Client: The target is the minor curlin subunit from Pseudomonas: MNTPTAALLCLLALCVSAGVRADDLMENDDLAPNSADLGELPPPVGQQALIDQNGQVNLALLSQNGQSLLGKIVQSGSNQEAYILQQGSDLMALITQNGSGNAASITQTGSHNRAQISQNGNNNDASIEQAGTGLQSAVSQSGNGMSVSVKQYR

The starting minibinder is: SSVHIKIDVKDIVDSYLKVELRDDGYVYIYYRARDKNGKIVTVYLKLPYTPGKELTVTVREGDGVYLDVKIN

Structure prediction before any mutation:
């Protein structure tokens, strides 16, 4: 009787040091960092909180404690929720929601962290939690009824 | 389903994680990290994903890099 004690599906990590053609190896367009991502931007000046809401019944909450912080929430549509909590220094968070019923949350603690959520469609749920230094993440959802939670620790 | 990846690299100074859902039945995950010497490590995952499932992506960077993906 065979007992599947560890159905651990381990994909072998491809280590590409200075592999300048990684984009070609992936075959699926531009998942790599690009100019639209927050990762290459210099530290924010002061504390900046920007909320741009268009539509009906959208909720945005943004809380900052520290220095060199940028939080931005852009909502277009209806019945959407966005939350940013930043505690530390040199942190950037961006939430963009287009559609209805979407929910997004970014929590950053530490320093030199970047987080971005983009939701296009309806009833999508996304969260990013970062705790540490030098962390970058981006979540993109295009469609309906999708749920993702990202957690990064260093 | 779950995927667990360990990369034997230390002293990460910055890292990038992108999780993209394109409404095509898959999730696309891209991870890139740089160590103190400028060495780059990269992971790309394309996993089946059905709307309504909960996707959790966890990255821990310390004595190695641990990337865990769980779809429920």
């Amino acid at each position: 009787m065979n007992t599947p004690t560890a159905a651990l599906l381990c994909l072998l990590a491809l280590c590409v040091s200075a592999g300048v053609r990684a984009d070609d190896l992936m075959e699926n367009d531009d998942l790599a960092p690009n100019s639209a991502d927050l990762g290459e931007l210099p530290p924010p000046v002061g504390q900046q909180a920007l909320i741009d809401q268009n539509g009906q019944v959208n909720l945005a909450l943004l809380s900052q404690n520290g220095q060199s912080l940028l939080g931005k929430i852009v909502q277009s549509g209806s019945n959407q929720e966005a939350y940013i909590l930043q505690q530390g220094s040199d942190l950037m968070a961006l939430i963009t929601q287009n559609g209805s019923g979407n929910a997004a949350s970014i929590t950053q603690t530490g320093s030199h962290n970047r987080a971005q959520i983009s939701q296009n469609g309806n009833n999508n749920d996304a969260s990013i939690e970062q705790a540490g230094t030098g962390l970058q993440s981006a979540v993109s959802q295009s469609g309906n009824g999708m749920s993702v939670s990202v957690k990064q620790y260093r | 389903s779950s995927v667990h990846i360990k990369i034997d690299v230390k002293d990460i100074v910055d890292s990038y994680l992108k999780v993209e859902l394109r409404d095509d039945g898959y999730v696309y995950i891209y991870y890139r990290a740089r160590d103190k010497n400028g060495k780059i490590v990269t992971v790309y995952l394309k996993l089946p994903y059905t709307p309504g499932k909960e996707l959790t992506v966890t990255v821990r960077e310390g004595d190695g890099v641990y990337l865990d993906v769980k779809i429920n």

Consultant: The structures and binding effects described here are plausible, but all are predictions rather than measurements.

Client: What does the binder edit E61Q do?

Consultant: Predicted binding is reduced. In the binder's fifth strand, E61 forms a salt bridge with target R154 and pairs its backbone with target Y153. With neutral glutamine, the binder is modelled in a different pose, where Q61 meets target Q53, G55, V57 and N58. The charge pair probably helps hold the original arrangement. The starting design remains the baseline.

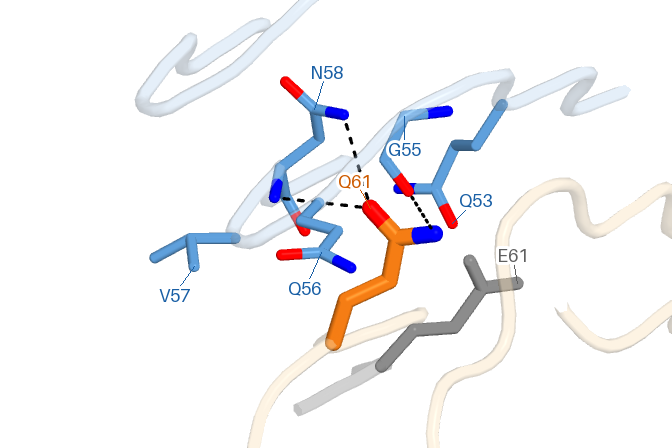
E61Q near target Q53, G55, V57 and N58, with the old binder overlaid on the new pose, the old side chain gray, the new one orange and target residues blue. Each close-up shows one of several predicted models, with close polar atoms joined by dashes; the text follows the consensus of the predictions, so the two can differ.

Client: What about D23N together with T56I?

Consultant: This variant has higher predicted affinity and becomes the baseline. Binder loop residue 23 keeps its backbone bond to target S142 and still rests against target G143 and M146. Residue 56, in the binder's fifth strand, only grazes target S149 before and after. Elsewhere, binder Y16 loses a hydrogen bond to target D37. These contacts don't explain the gain, and neither edit can be credited alone.

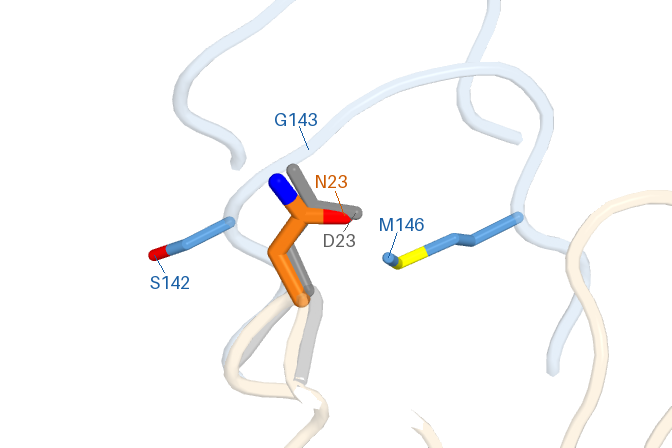
D23N beside target S142, G143 and M146.

Client: How does Y49N fare?

Consultant: Predicted binding is greatly reduced, so the tyrosine stays. From a binder loop, Y49 lies against target M146 and hydrogen-bonds to the backbone of target S147. The shorter asparagine hardly reaches M146, and binder N23 and P51 lose their packing on it too. The ring seems to organize a cluster around this hydrophobic methionine.

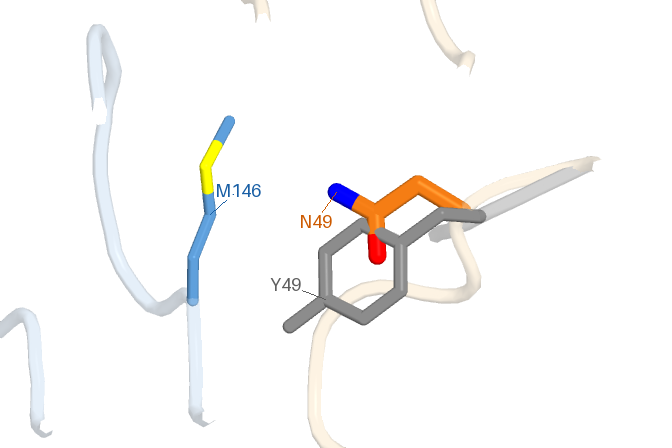
Y49N near target M146, with the old binder overlaid on the new pose.

Client: And L17F with K53Q?

Consultant: Predicted affinity is much lower, and both edits are dropped. In the binder's second strand, F17 keeps the leucine's backbone bonds but leans on target V150 in place of Q152. Binder V19 loses contact with V150, and binder S15 loses its backbone bond to target G134. Binder loop residue 53 merely brushes target S147 either way. Crowding by the larger ring is a plausible cause, though the edits aren't separated.

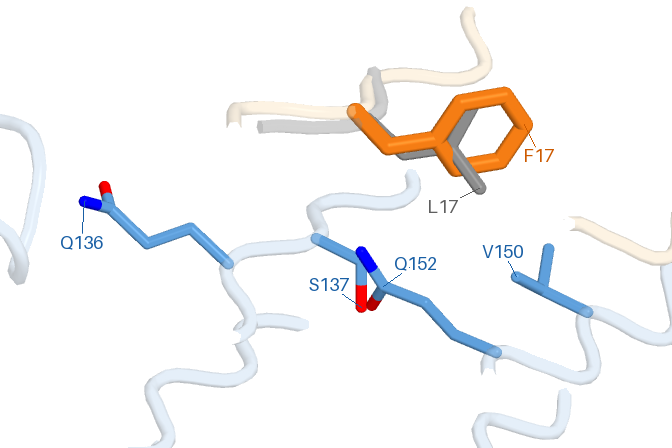
L17F among target Q136, S137, V150 and Q152.

Client: What happens with L21M and K53S?

Consultant: Predicted binding is essentially unchanged, so the baseline stands. M21, in the binder's second strand, preserves the backbone bonds to target S140 and S142 and the packing against Q141 and M146, and also reaches target V148. Binder S53 stays peripheral. The pose shifts and some packing is lost elsewhere, but methionine appears to be a workable hydrophobic substitute.

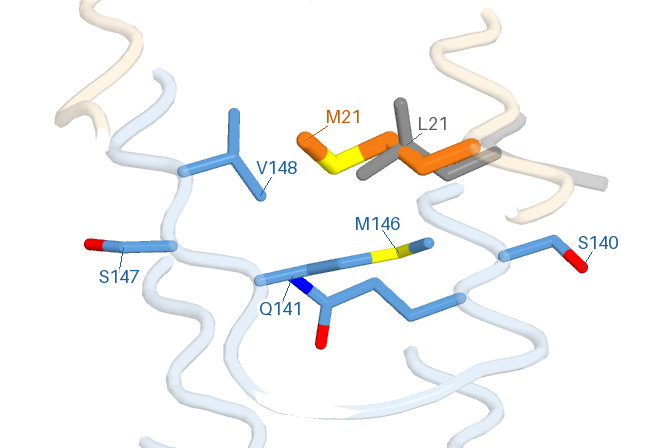
L21M beside target S140, Q141, M146 and V148.

Client: How about V57F plus R60K?

Consultant: The pair lowers predicted affinity and isn't kept. Both sit in the binder's fifth strand. F57 retains the backbone bonds to target S149 and K151, but its ring adds no steady packing, and binder V19 loses contact with target V150. K60 gives up most of the arginine's contact with target Y153. Either the added bulk or the loss of arginine against an aromatic ring could be responsible.

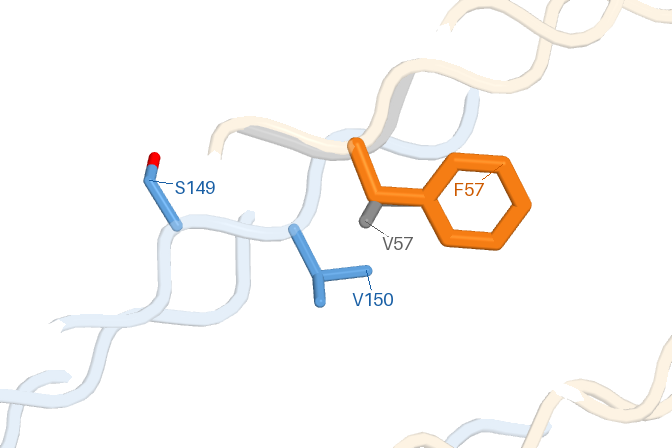
V57F next to target S149 and V150.

Client: What does V59E do?

Consultant: Predicted binding is greatly improved, making this variant the baseline. Valine, in the binder's fifth strand, offers just backbone bonds to target K151 and Y153. Glutamate keeps these, packs against and hydrogen-bonds to target Q152, and forms a salt bridge with target R154. An acidic side chain seems well matched to this polar, positively charged end of the target. The pose shifts, bringing binder V19 against target V148, while binder E61 loses its backbone bond to Y153.

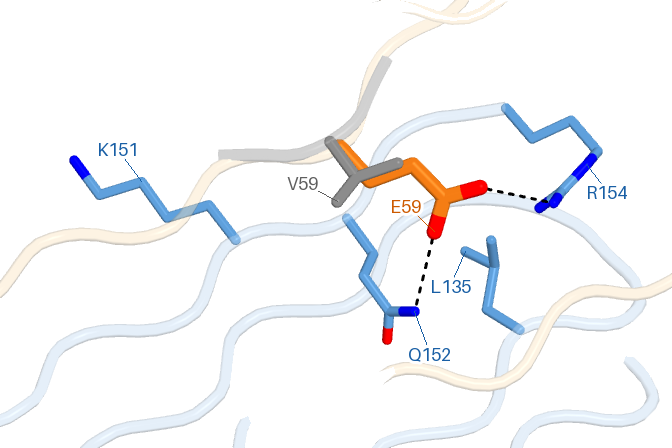
V59E near target K151, Q152 and R154, with the old binder overlaid on the new pose.

Client: And I5V combined with L21K?

Consultant: Predicted affinity is far lower, and the baseline stays. The variant has no reliable placement on the target. In the baseline, binder I5 in the first strand makes no lasting target contact, whereas binder L21 nestles against target Q141, M146 and V148. Since methionine is tolerated there, a charge in that largely hydrophobic patch is the likelier problem, although I5V could affect the binder's fold.

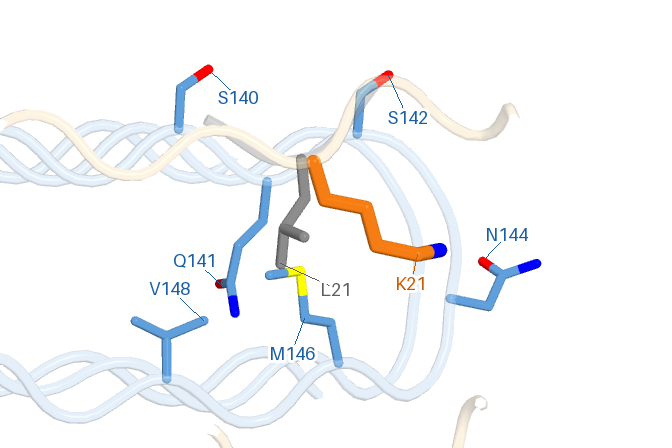
L21K with target Q141, M146 and V148.

Client: What comes of K46Y?

Consultant: It improves predicted binding and joins the baseline. Lysine, in the binder's fourth strand, only skims target V16, and tyrosine has no consistent target contact. The pose shifts, and binder R32 loses its packing against target P33. The contacts leave this gain unexplained.

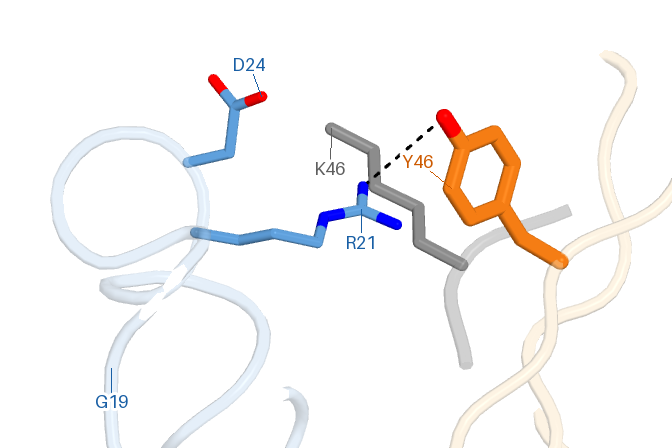
K46Y with target G19, R21 and D24.

Client: How does S15A turn out?

Consultant: Predicted binding is sharply reduced, so serine is retained. In the baseline, S15 in the binder's second strand hydrogen-bonds to target R154. Alanine keeps the backbone bonds to target G134 and Q136 but has no hydroxyl for the arginine. The pose shifts, with binder D14 no longer packing against G134, nor binder E59 against target Q152. The hydroxyl probably supports the polar network at this end.

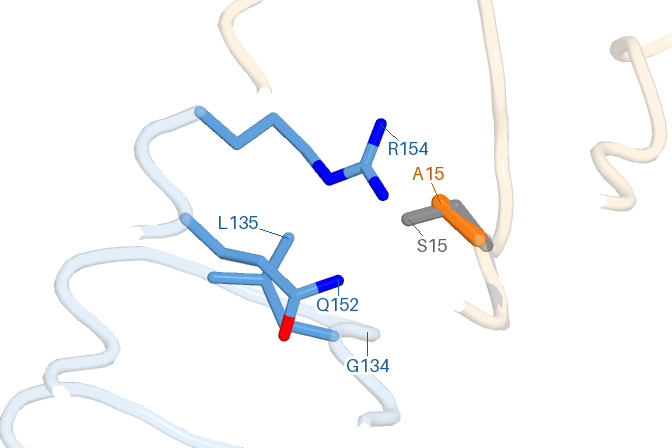
S15A among target G134, L135, Q152 and R154.

Client: What about E20W?

Consultant: Predicted affinity is about the same, and the edit isn't adopted. E20, in the binder's second strand, rests against target S140, and tryptophan adds contact with target D30 and L31. Covering more surface here brings no evident benefit.

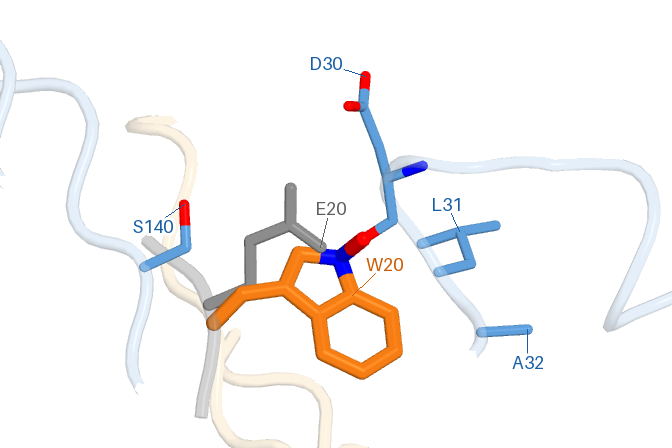
E20W beside target D30, L31, A32 and S140.

Client: And V13I?

Consultant: It leaves predicted binding effectively unchanged, so the baseline keeps valine. Either side chain at this position in the binder's second strand has only glancing contact with target T133 and G134. The extra carbon apparently finds nothing to fill.

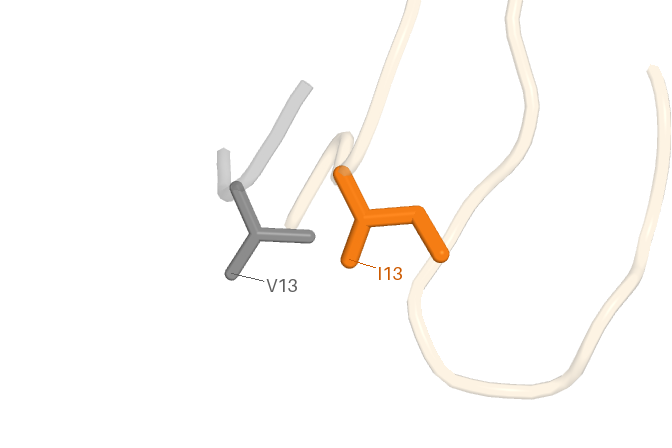
V13I, with no target residue near enough to be drawn.

Client: What does L55Y do?

Consultant: Predicted affinity is much lower, and the edit is discarded. L55, in the binder's fifth strand, pairs its backbone with target S147 and S149 and sets its side chain against target V148. With tyrosine, no dependable complex is predicted. A long, rigid ring with a polar tip may not fit the space that leucine occupies.

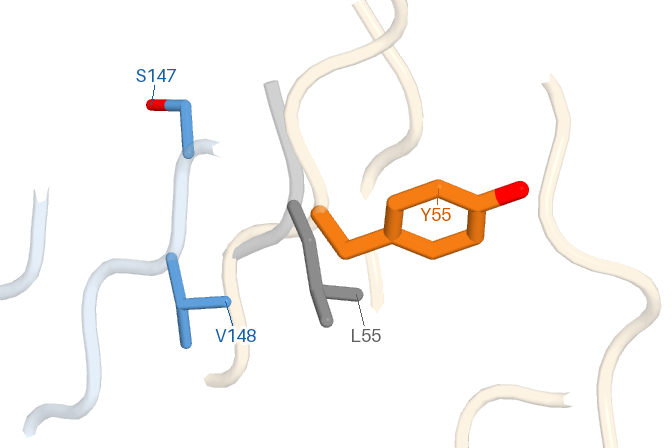
L55Y near target S147 and V148, with the variant overlaid on the baseline pose.

Client: How do K18D and Y28I fare together?

Consultant: They greatly reduce predicted binding, and neither is kept. In the baseline, K18 in the binder's second strand just brushes target A138, while Y28 in its third strand lies against target L31. The variant's pose is too uncertain to read contacts from. Aspartate is generally a poor strand former, and isoleucine may not replace the ring's packing, so either edit could be the cause.

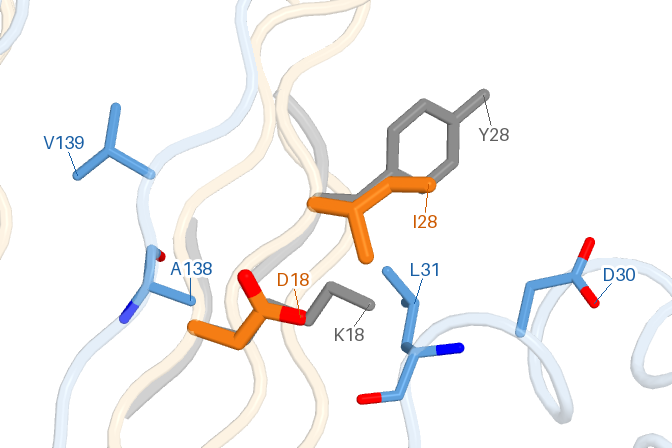
K18D and Y28I near target D30, L31, A138 and V139, with the variant overlaid on the baseline pose.

Client: What happens with L55N?

Consultant: Predicted binding is strongly reduced, and leucine stays. The binder again has no well-defined position on the target. Asparagine is close to leucine in size but polar, a poor partner for target V148. Together with L55Y, this suggests that the position needs both hydrophobic character and a suitable shape.

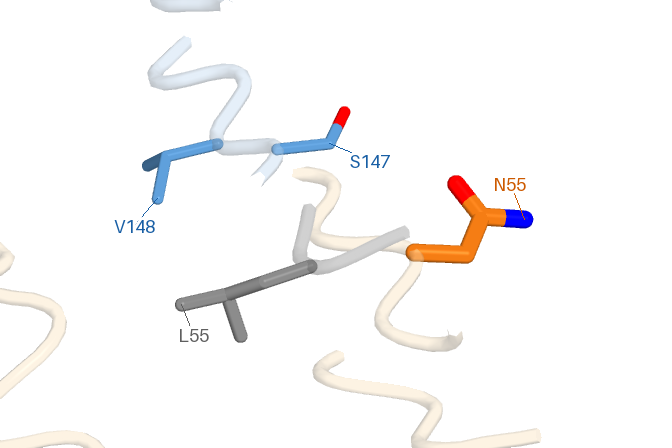
L55N near target S147 and V148, with the variant overlaid on the baseline pose.

Client: And L17D with Y44K?

Consultant: This variant's predicted affinity is far lower, so the baseline holds. Binder D17 keeps its backbone pairing but trades leucine's packing against target Q152 for hydrogen bonds to target S137 and Q152. In the binder's fourth strand, K44 loses the tyrosine's contact with target L31 and scarcely reaches target C15, and the pose shifts. The new hydrogen bonds may not repay the cost of taking a carboxylate out of water, though Y44K could contribute.

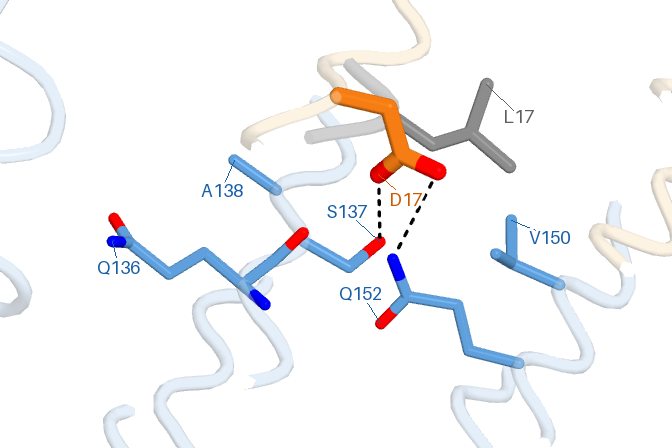
L17D among target Q136, S137, A138 and Q152.

Client: What about G52D?

Consultant: Predicted binding is greatly reduced, and glycine remains. G52 sits in a binder loop and makes a backbone hydrogen bond with target G145, whereas the variant cannot be placed with confidence. Glycine allows backbone angles and close approaches that other residues resist, and this loop may depend on either.

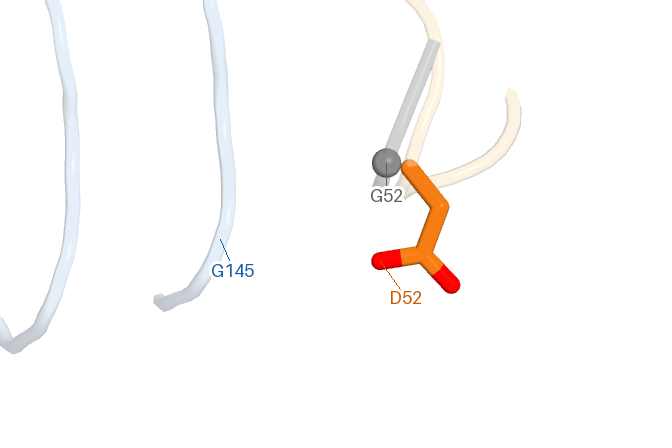
G52D near target G145, with the variant overlaid on the baseline pose.

Client: How does K18M fare?

Consultant: There is no appreciable change in predicted affinity, and the edit isn't carried forward. Like lysine, methionine makes only slight contact with target A138. The pose shifts, and binder D14 loses its packing against target G134. The positive charge appears dispensable, so its loss alone is unlikely to explain the result of K18D with Y28I.

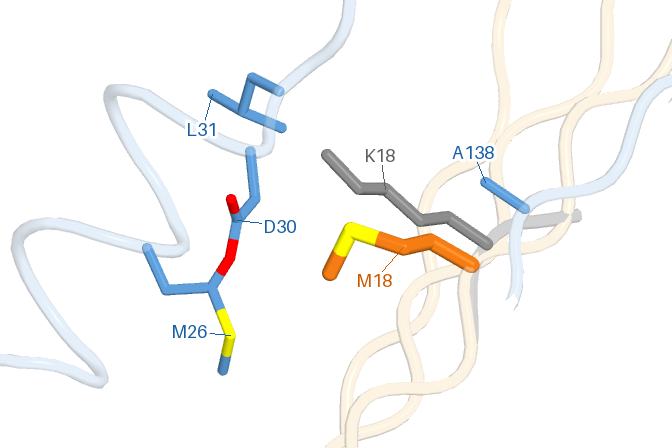
K18M with target M26, D30, L31 and A138.

Client: What does Y44N do?

Consultant: Predicted binding is about unchanged, and the baseline stands. Asparagine loses the tyrosine's packing against target L31 and finds no steady replacement as the pose shifts. That contact therefore seems optional. This points toward L17D as the main liability in the L17D and Y44K pair, although lysine and asparagine need not behave alike.

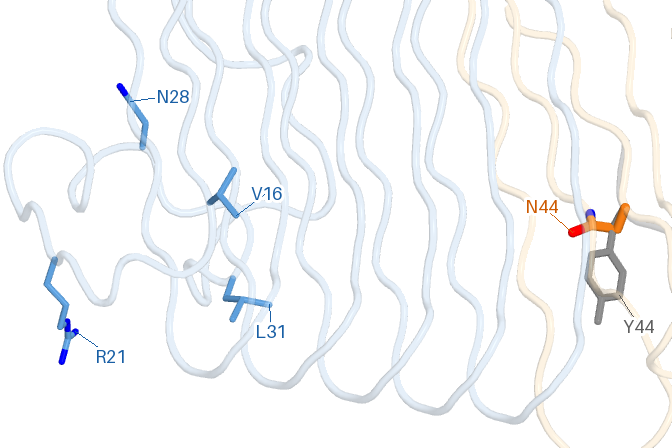
Y44N with target V16, R21, N28 and L31.

Client: Which design is best overall?

Consultant: It is the variant carrying D23N, K46Y, T56I and V59E, with much higher predicted affinity than the start and a confidently modelled interface. Its sequence is: SSVHIKIDVKDIVDSYLKVELRNDGYVYIYYRARDKNGKIVTVYLYLPYTPGKELIVTEREGDGVYLDVKIN

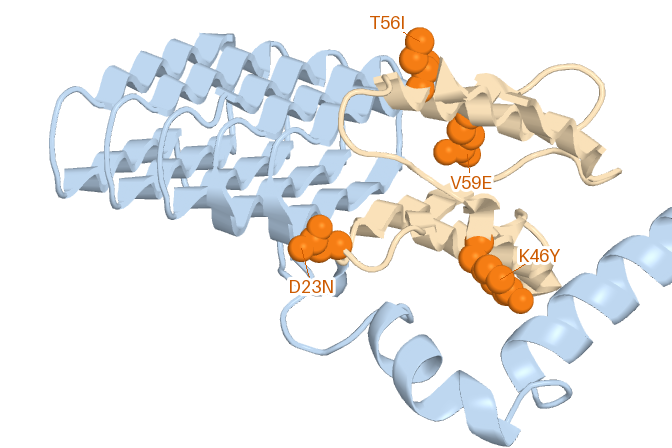
The whole final complex, with the target pale blue, the binder pale orange and the side chains that differ from the start as orange spheres.

Client: What does this target want from a binder?

Consultant: The predictions favor two binder strands that pair backbone to backbone with the target's last two strands. Binder positions 15, 17, 19, 21 and 23 run along target G134 to S142, while binder positions 52, 55, 57 and 59 follow target G145 to Y153.

Around target Q152 and R154, they favor polar and acidic partners: glutamate at binder positions 59 and 61, and serine at 15. Around target M146 and V148, they favor hydrophobic packing, with leucine at binder position 55, leucine or methionine at 21 and tyrosine at 49, plus glycine in the loop at 52. Binder Y46 and the N23 and I56 pair are also favored, for reasons the contacts don't reveal.

The predictions argue against removing the binder's hydroxyl at 15, ring at 49 or charge at 61, and against aspartate at 52 or a polar or bulky residue at 55. Less firmly, because the edits come in pairs, they disfavor charge at binder positions 17 and 21, aromatic bulk at 17 and 57, and K18D combined with Y28I. The single edits at binder positions 13, 18, 20 and 44 leave predicted affinity much the same, so those sites look more tolerant.